# Side-chain substitutions in a nanobody against a DUF3757 domain-containing protein

The surface that the nanobody covered on its target, a DUF3757 domain-containing protein, consisted mainly of β-strands, with a few loop residues. It presented aliphatic side chains and a phenylalanine alongside several arginines and acidic residues.

Target sequence: MIKKIVCMCLLAAAGIAQAKADQGCPYPSSIRYVQGYFQATDGQVHWRSSEVGHRDFIDVFIGALFTPGKGQERVDGYLERCIYRTGGGQVVALRYGGSREVDSMSLTGTLHWRLASDAFGQPAYICQDSQPDNCSFTVRHSKP

Starting nanobody sequence: EVQLVESGGGLVQAGGSLRLSCVASGISNRLNMMAWYRQPPGNERDWVATITIIETSSADSVKGRFTVSRDNAKNTLYLQMNSLEPEDTATYYCWDSERIIWGQGTLVTVSS

Here is the predicted structure of the unmutated complex.
């Protein structure tokens, strides 16, 4: 009789709690066309497009753009836009907003953000992922 | 105080080509998302094409004929228009999504 030894590997979880709330781009299903704008609300965070002349819907997430504040740094910059394609094929962007003024934004999800050049040859980070919340970042708000 | 100035419009025969330019002036801000729109005489303004640093996209009516591009050294966005048709007759506008500003437009007239 051969007894099978069941080896249970207990992984000791190093309890490194994530000290910050990461945010991502809103999912297409959460974005609504309201009063000429594509908008999404998540608690105190409000995403809003520029004015769009015709009612439509957000079909697919294309990606996100981040502008470094200094050089190629992933910290203390700004997420420019979350970018989508509509059902009609138009590309639109939603801008981060909320009730509190933003001081800066910093990238998280390091594997999802790729360094590139913007239209003027300046450093920018691009996130192209099918899951918009993988394009993650944190926000530092200005103190009143 | 960013301003967008379109140029390159004019009269062209059907089947011809034009290249439109949109020069951004007044600041060092980024132009990460720009678009072209057109307004045919007596009609509403229609989306033509959009460029981002991720990809370009264009309306079905111009796909394969119109190409957006950029020249970073000149702060200039281009619309290359090939195989022009009389239905392409319109005033063409450049649009900056970050600052929500329009250019003044450039007229394109395509004759048969």
């Amino acid at each position: 009789m051969i007894k099978k030894i069941v080896c249970m590997c207990l992984l000791a979880a190093a309890g490194i709690a994530q000290a910050k709330a990461d945010q991502g781009c809103p999912y297409p299903s959460s974005i609504r066309y309201v009063q000429g704008y594509f908008q999404a609300t998540d608690g105190q965070v409000h995403w809003r497009s520029s004015e769009v002349g015709h009612r439509d819907f957000i079909d697919v997430f294309i990606g996100a753009l981040f502008t470094p504040g200094k050089g190629q740094e992933r910290v203390d910059g700004y997420l420019e836009r979350c970018i989508y394609r509509t059902g009609g094929g138009q590309v639109v962007a939603l801008r981060y907003g909320g009730s509190r003024e933003v001081d800066s934004m910093s990238l998280t999800g390091t594997l999802h953000w790729r360094l590139a050049s913007d239209a003027f040859g300046q450093p920018a980070y691009i996130c192209q992922d099918s899951q918009p919340d993988n394009c993650s970042f944190t926000v530092r708000h200005s103190k009143p | 105080e960013v301003q967008l100035v379109e140029s390159g419009g004019g009269l062209v025969q059907a089947g011809g080509s034009l290249r439109l330019s949109c020069v951004a002036s007044g600041i060092s801000n980024r132009l990460n998302m720009m678009a072209w729109y057109r307004q045919p005489p007596g009609n509403e303004r229609d989306w033509v094409a959009t460029i981002t640093i991720i990809e370009t996209s264009s309306a079905d009516s111009v796909k394969g004929r119109f190409t957006v591009s950029r020249d970073n050294a000149k702060n200039t966005l281009y619309l290359q228009m090939n195989s022009l048709e009389p239905e392409d007759t319109a005033t063409y506008y450049c649009w900056d999504s970050e600052r929500i500003i329009w250019g003044q437009g450039t007229l394109v007239t395509v004759s048969s």

The target's strands supplied the nonpolar I62, L65, I83, V91 and I126 and the charged E80, R81, R85, R95 and D118, while S50, A119, F120 and Q128 lay in loops. Residues are numbered sequentially along each chain, not by an antibody scheme. All structures and effects described here came from computation, and none was measured experimentally.

## S57D

The first variant replaced the binder's S57, a CDR2 residue that hydrogen-bonded to the backbone of target G89, with aspartate. It scored below the starting design, which remained the running best. No reliable binding mode emerged, but one possible reason is that aspartate cannot donate a hydrogen bond as a serine hydroxyl can.

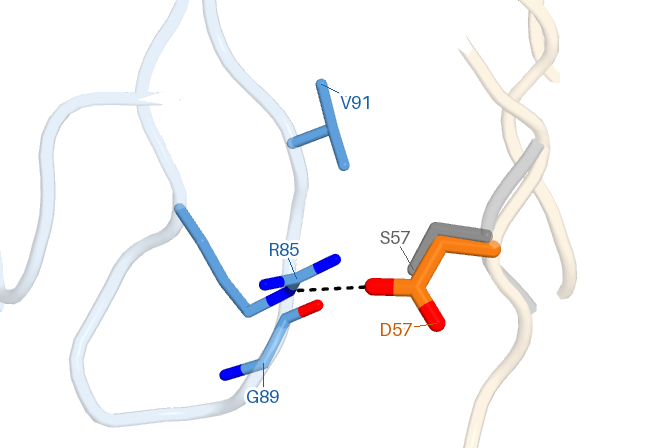
S57D with target R85, G89 and V91; in close-ups the old side chain is gray, the new one orange and the target's residues blue. In every panel, a dashed line is a polar contact in that particular model; a bond that most other predictions lack is treated as absent in the text.

## M33F and S97W

This variant placed aromatic rings at binder M33 in CDR1, which lay against target V91, V92 and A93, and at S97 in CDR3, whose backbone hydrogen-bonded to target R81. The pair was predicted to bind worse and was dropped. The complex could not be modelled with confidence. Added bulk may have been responsible, though the two effects were not separable.

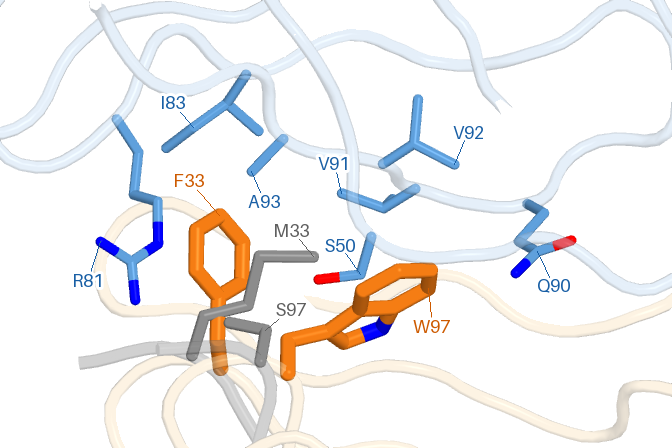
M33F and S97W with target S50, R81, I83, Q90, V91, V92 and A93.

## R30G and I54F

Binder R30 in CDR1 became glycine, and I54 in CDR2 became phenylalanine. The arginine had touched target T67, formed a salt bridge with D118 and hydrogen-bonded to the P123 backbone, while the isoleucine had rested on target G63, L65, I126 and Q128. Together the substitutions were computed to be favorable, and the variant became the running best.

F54 covered target I62, G63, A64, I83, I126 and Q128. G30 only grazed target D118, A119 and F120, but nearby binder N32 gained a hydrogen bond to the A119 backbone. The ring may have filled its largely nonpolar patch more fully, or glycine may have let CDR1 settle differently; neither substitution was tested alone.

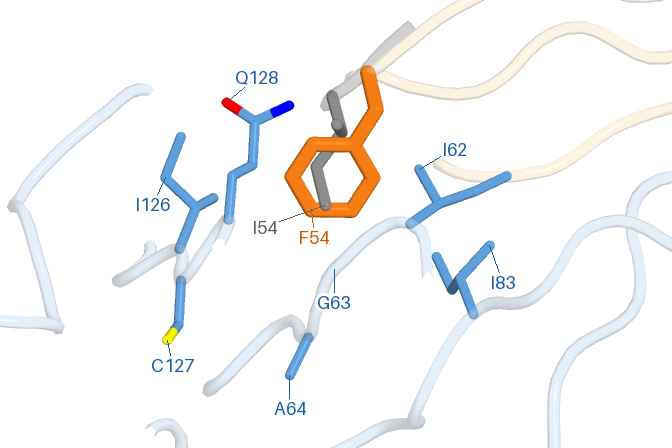
I54F with target I62, G63, A64, I83, I126, C127 and Q128.

## F54W

The binder's new F54, seated on the patch around target I62, I83 and I126, was enlarged to tryptophan. This scored far below the running best and was not kept. With no trustworthy placement of the binder, it could only be inferred that the indole was too large for the site.

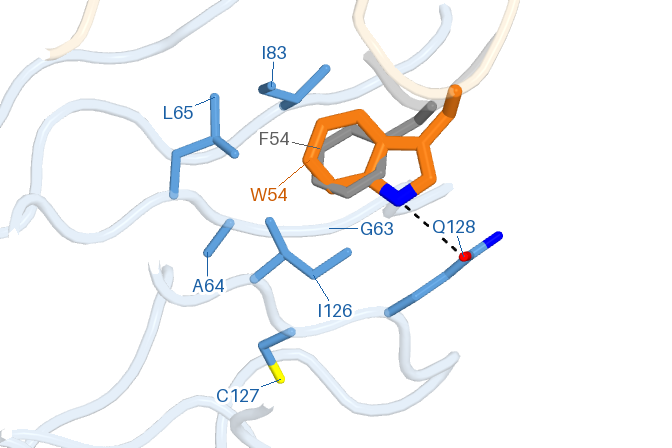
F54W with target G63, A64, L65, I83, I126, C127 and Q128.

## F54R

Arginine was next substituted for the same phenylalanine on that patch. The change was predicted to be severely damaging, and F54 stayed. The binding mode was uncertain, but burying a charge among nonpolar side chains would probably be costly.

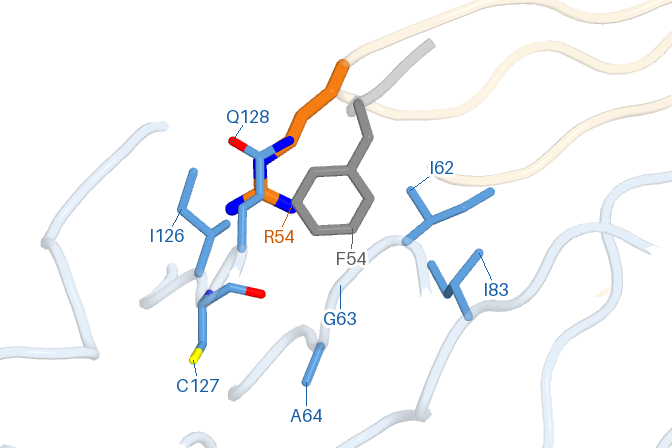
F54R, laid onto the earlier design's pose, with target I62, G63, A64, I83, I126, C127 and Q128.

## T50L

Binder T50 in CDR2, which contacted target V91, was changed to leucine. The variant was predicted to bind far worse and was discarded. It gave no dependable structure. Although leucine suits a valine partner chemically, there may have been no room for it.

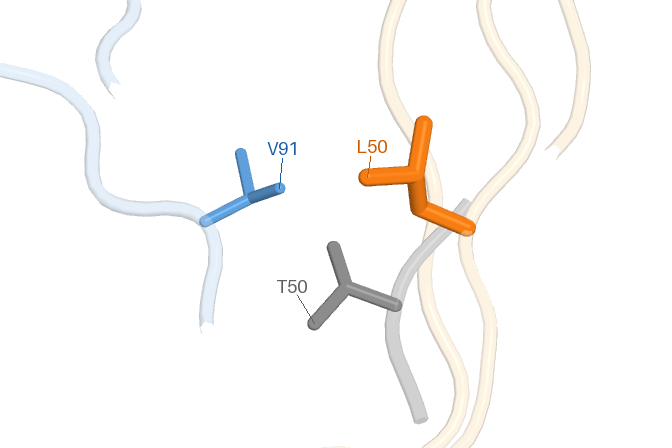
T50L with target V91.

## T50D

Aspartate then replaced the same threonine beside target V91. It was computed to be highly unfavorable, so T50 was retained. Again the binder could not be placed reliably. A carboxylate is a poor partner for valine, and the leucine and aspartate results together suggested a need for threonine's compact, β-branched shape.

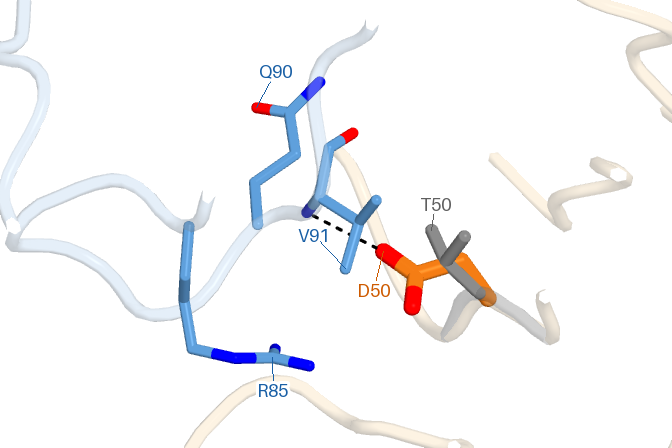
T50D with target R85, Q90 and V91.

## N32T and T50M

Methionine at binder position 50, next to target V91, was combined with threonine in place of N32. That CDR1 asparagine had touched target L65 and D118 and hydrogen-bonded to the A119 backbone. The variant fell far below the running best in score and was set aside. No convincing complex was obtained. The result fitted a size limit at position 50, but the loss of N32 could also have accounted for it.

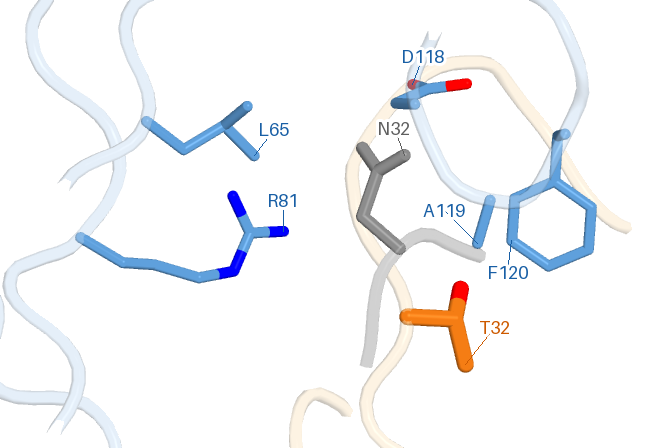
N32T with target L65, R81, D118, A119 and F120.

## M33F

Binder M33, still against target V91, V92 and A93, was now changed to phenylalanine alone. Predicted binding was far worse, and methionine remained. The variant had no well-defined pose, but a rigid ring plausibly could not fit where a flexible chain did. M33F might therefore have explained the earlier result with S97W, although the background differed.

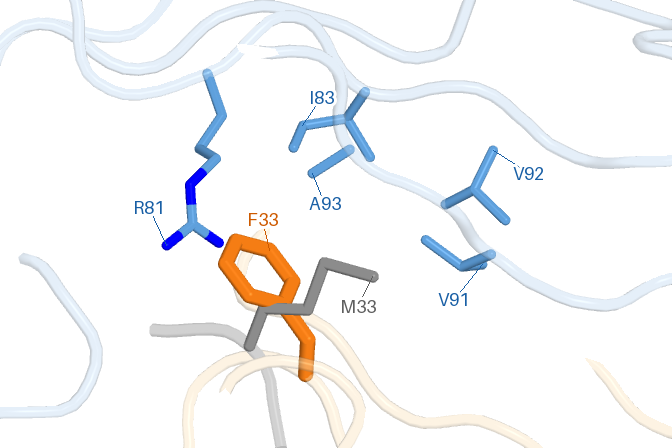
M33F with target R81, I83, V91, V92 and A93.

## S28A

Binder S28 in CDR1, in marginal contact with target Q122, was trimmed to alanine. The substitution was predicted to be tolerated, scoring about level with the running best, and was not carried forward. A28 made no persistent target contact, suggesting that the hydroxyl had contributed little.

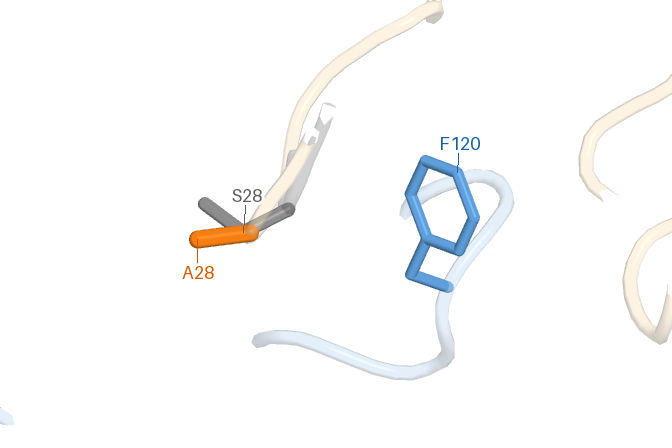
S28A with target F120.

## N29S

The neighboring binder residue N29, which brushed target D118, F120 and Q122, was shortened to serine. This variant scored above the running best and replaced it.

S29 touched the same residues just as lightly, and the differences lay elsewhere. The backbones of binder G30 and E98 gained hydrogen bonds to target D118 and R81, respectively, and binder I100 met target R95. Binder N32 lost its bond to target A119, and I53 its contact with target D118. The benefit thus seemed indirect, perhaps arising from a shift in CDR1 conformation.

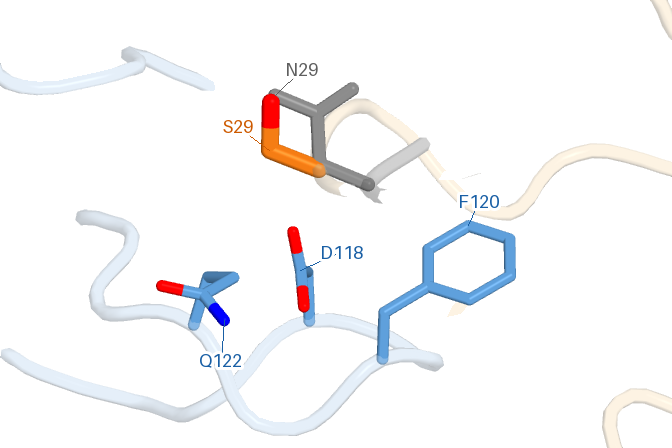
N29S with target D118, F120 and Q122.

## I53V and E55G

Two CDR2 side chains were reduced together. Binder I53, which lay on target L65 and I126, became valine, and E55, which touched target I62 and formed a salt bridge with R85, became glycine. The combination was predicted to be damaging and was not adopted.

V53 contacted target D118 instead, G55 had no lasting partner, and binder I100 left target R95. Losing the salt bridge, the nonpolar packing or both probably accounted for the decline.

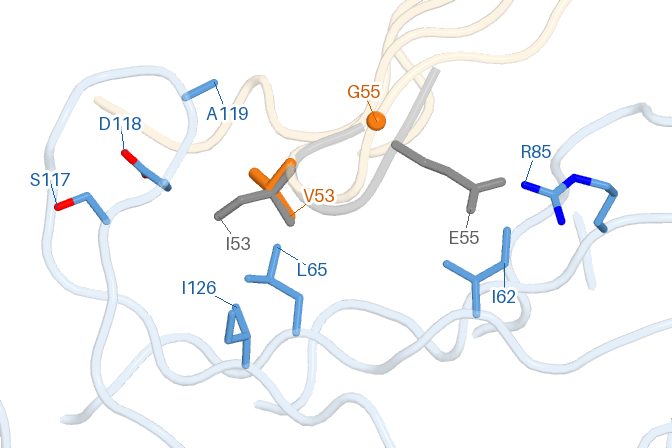
I53V and E55G with target I62, L65, R85, S117, D118, A119 and I126.

## L31F and S97E

Binder L31 in CDR1, by then scarcely touching target F120, became phenylalanine, and S97 in CDR3 became glutamate. The serine had hydrogen-bonded to target R81 through its side chain and to R81 and R95 through its backbone. The variant was predicted to bind far better and became the running best.

F31 nestled against target L65, E80, D118 and A124. E97 kept the backbone bond to target R81, added a salt bridge to it, hydrogen-bonded to S50 and touched A93. Binder G30 gained a main-chain hydrogen bond with the backbone of target A119, while M33 moved from target V91, V92 and A93 toward L65 and R81. Both fuller aromatic packing and charge pairing were plausible contributors, but their shares were not isolated.

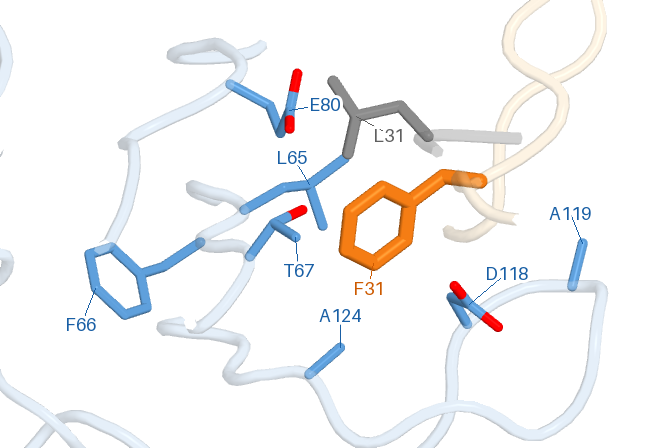
L31F with target L65, F66, T67, E80, D118, A119 and A124.

## R99L

Binder R99 in CDR3, which had no stable contact with the target, was replaced by leucine. The substitution was computed to be unfavorable, and arginine was kept.

L99 likewise had no steady partner, so local contacts did not explain the result. Elsewhere, binder I27 left target F120, G30 lost its bonds to target D118 and A119, and M33 regained target V91, V92 and A93. R99 may have indirectly supported the arrangement of CDR1.

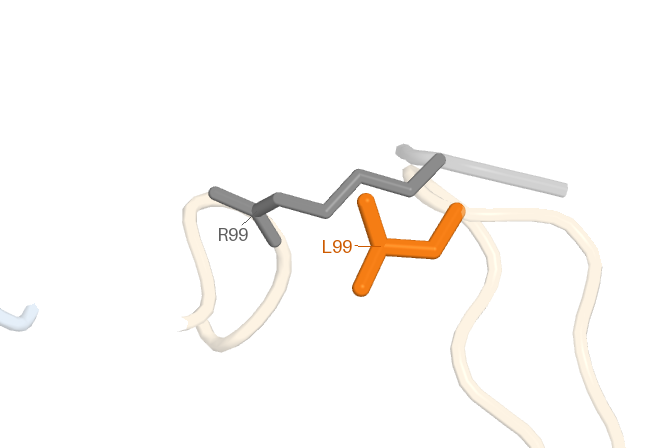
R99L, with no target residue close enough to be drawn.

## M33L and R99L

R99L was also paired with leucine in place of binder M33, which lay against target L65, R81 and I83. This variant scored below the running best and was not retained.

Of those partners, L33 kept only I83, and L99 still had none. Binder T50 regained target V91, but I27, G30 and F31 lost contacts with target F120, D118 and E80, respectively. Because R99L was unfavorable alone, the effect of M33L remained unresolved.

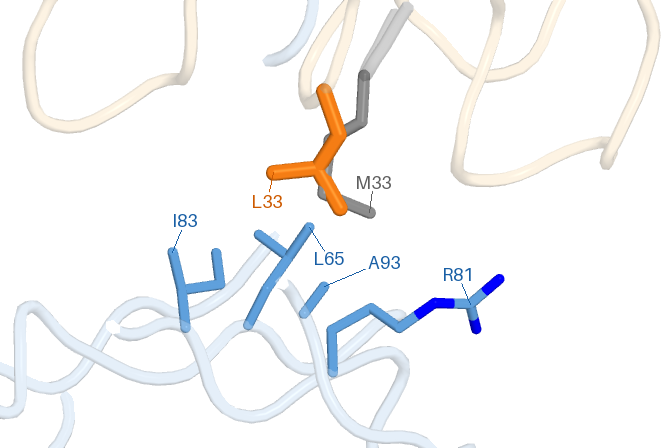
M33L with target L65, R81, I83 and A93.

## N29S, R30G, L31F, I54F and S97E combined

The best design overall carried these five substitutions. It scored far above the starting nanobody, and its interface was predicted with confidence.

Final sequence: EVQLVESGGGLVQAGGSLRLSCVASGISSGFNMMAWYRQPPGNERDWVATITIFETSSADSVKGRFTVSRDNAKNTLYLQMNSLEPEDTATYYCWDEERIIWGQGTLVTVSS

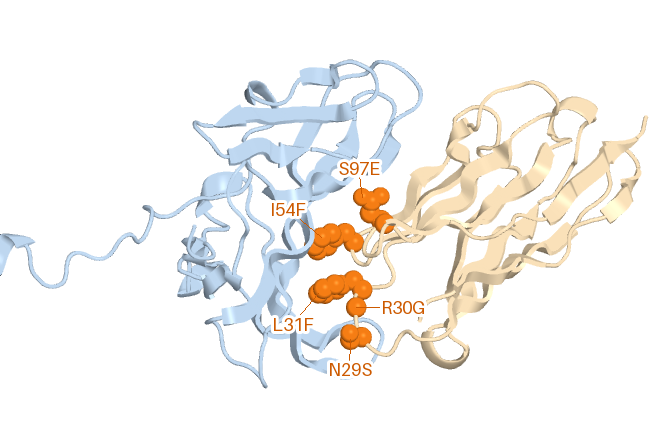
The whole final complex, with the target pale blue, the binder pale orange and the side chains that differ from the start as orange spheres.

The predictions favored a binder that covered the target's nonpolar strand residues with phenylalanines at positions 31 and 54, supported by a flexible M33 and an aliphatic I53. They also favored glutamates at 55 and 97, opposite target R85 and R81. Small residues at 29 and 30 accompanied backbone hydrogen bonds from G30 to target D118 and A119, while binder I27, N32 and N75 lay against target F120. Of the retained substitutions, only N29S was assessed alone.

The predictions argued most strongly against tryptophan or arginine at binder position 54, leucine or aspartate at 50 and phenylalanine at 33. They also disfavored aspartate at 57, shortening 53 and 55 together, and leucine in place of R99, even though that arginine made no steady contact with the target.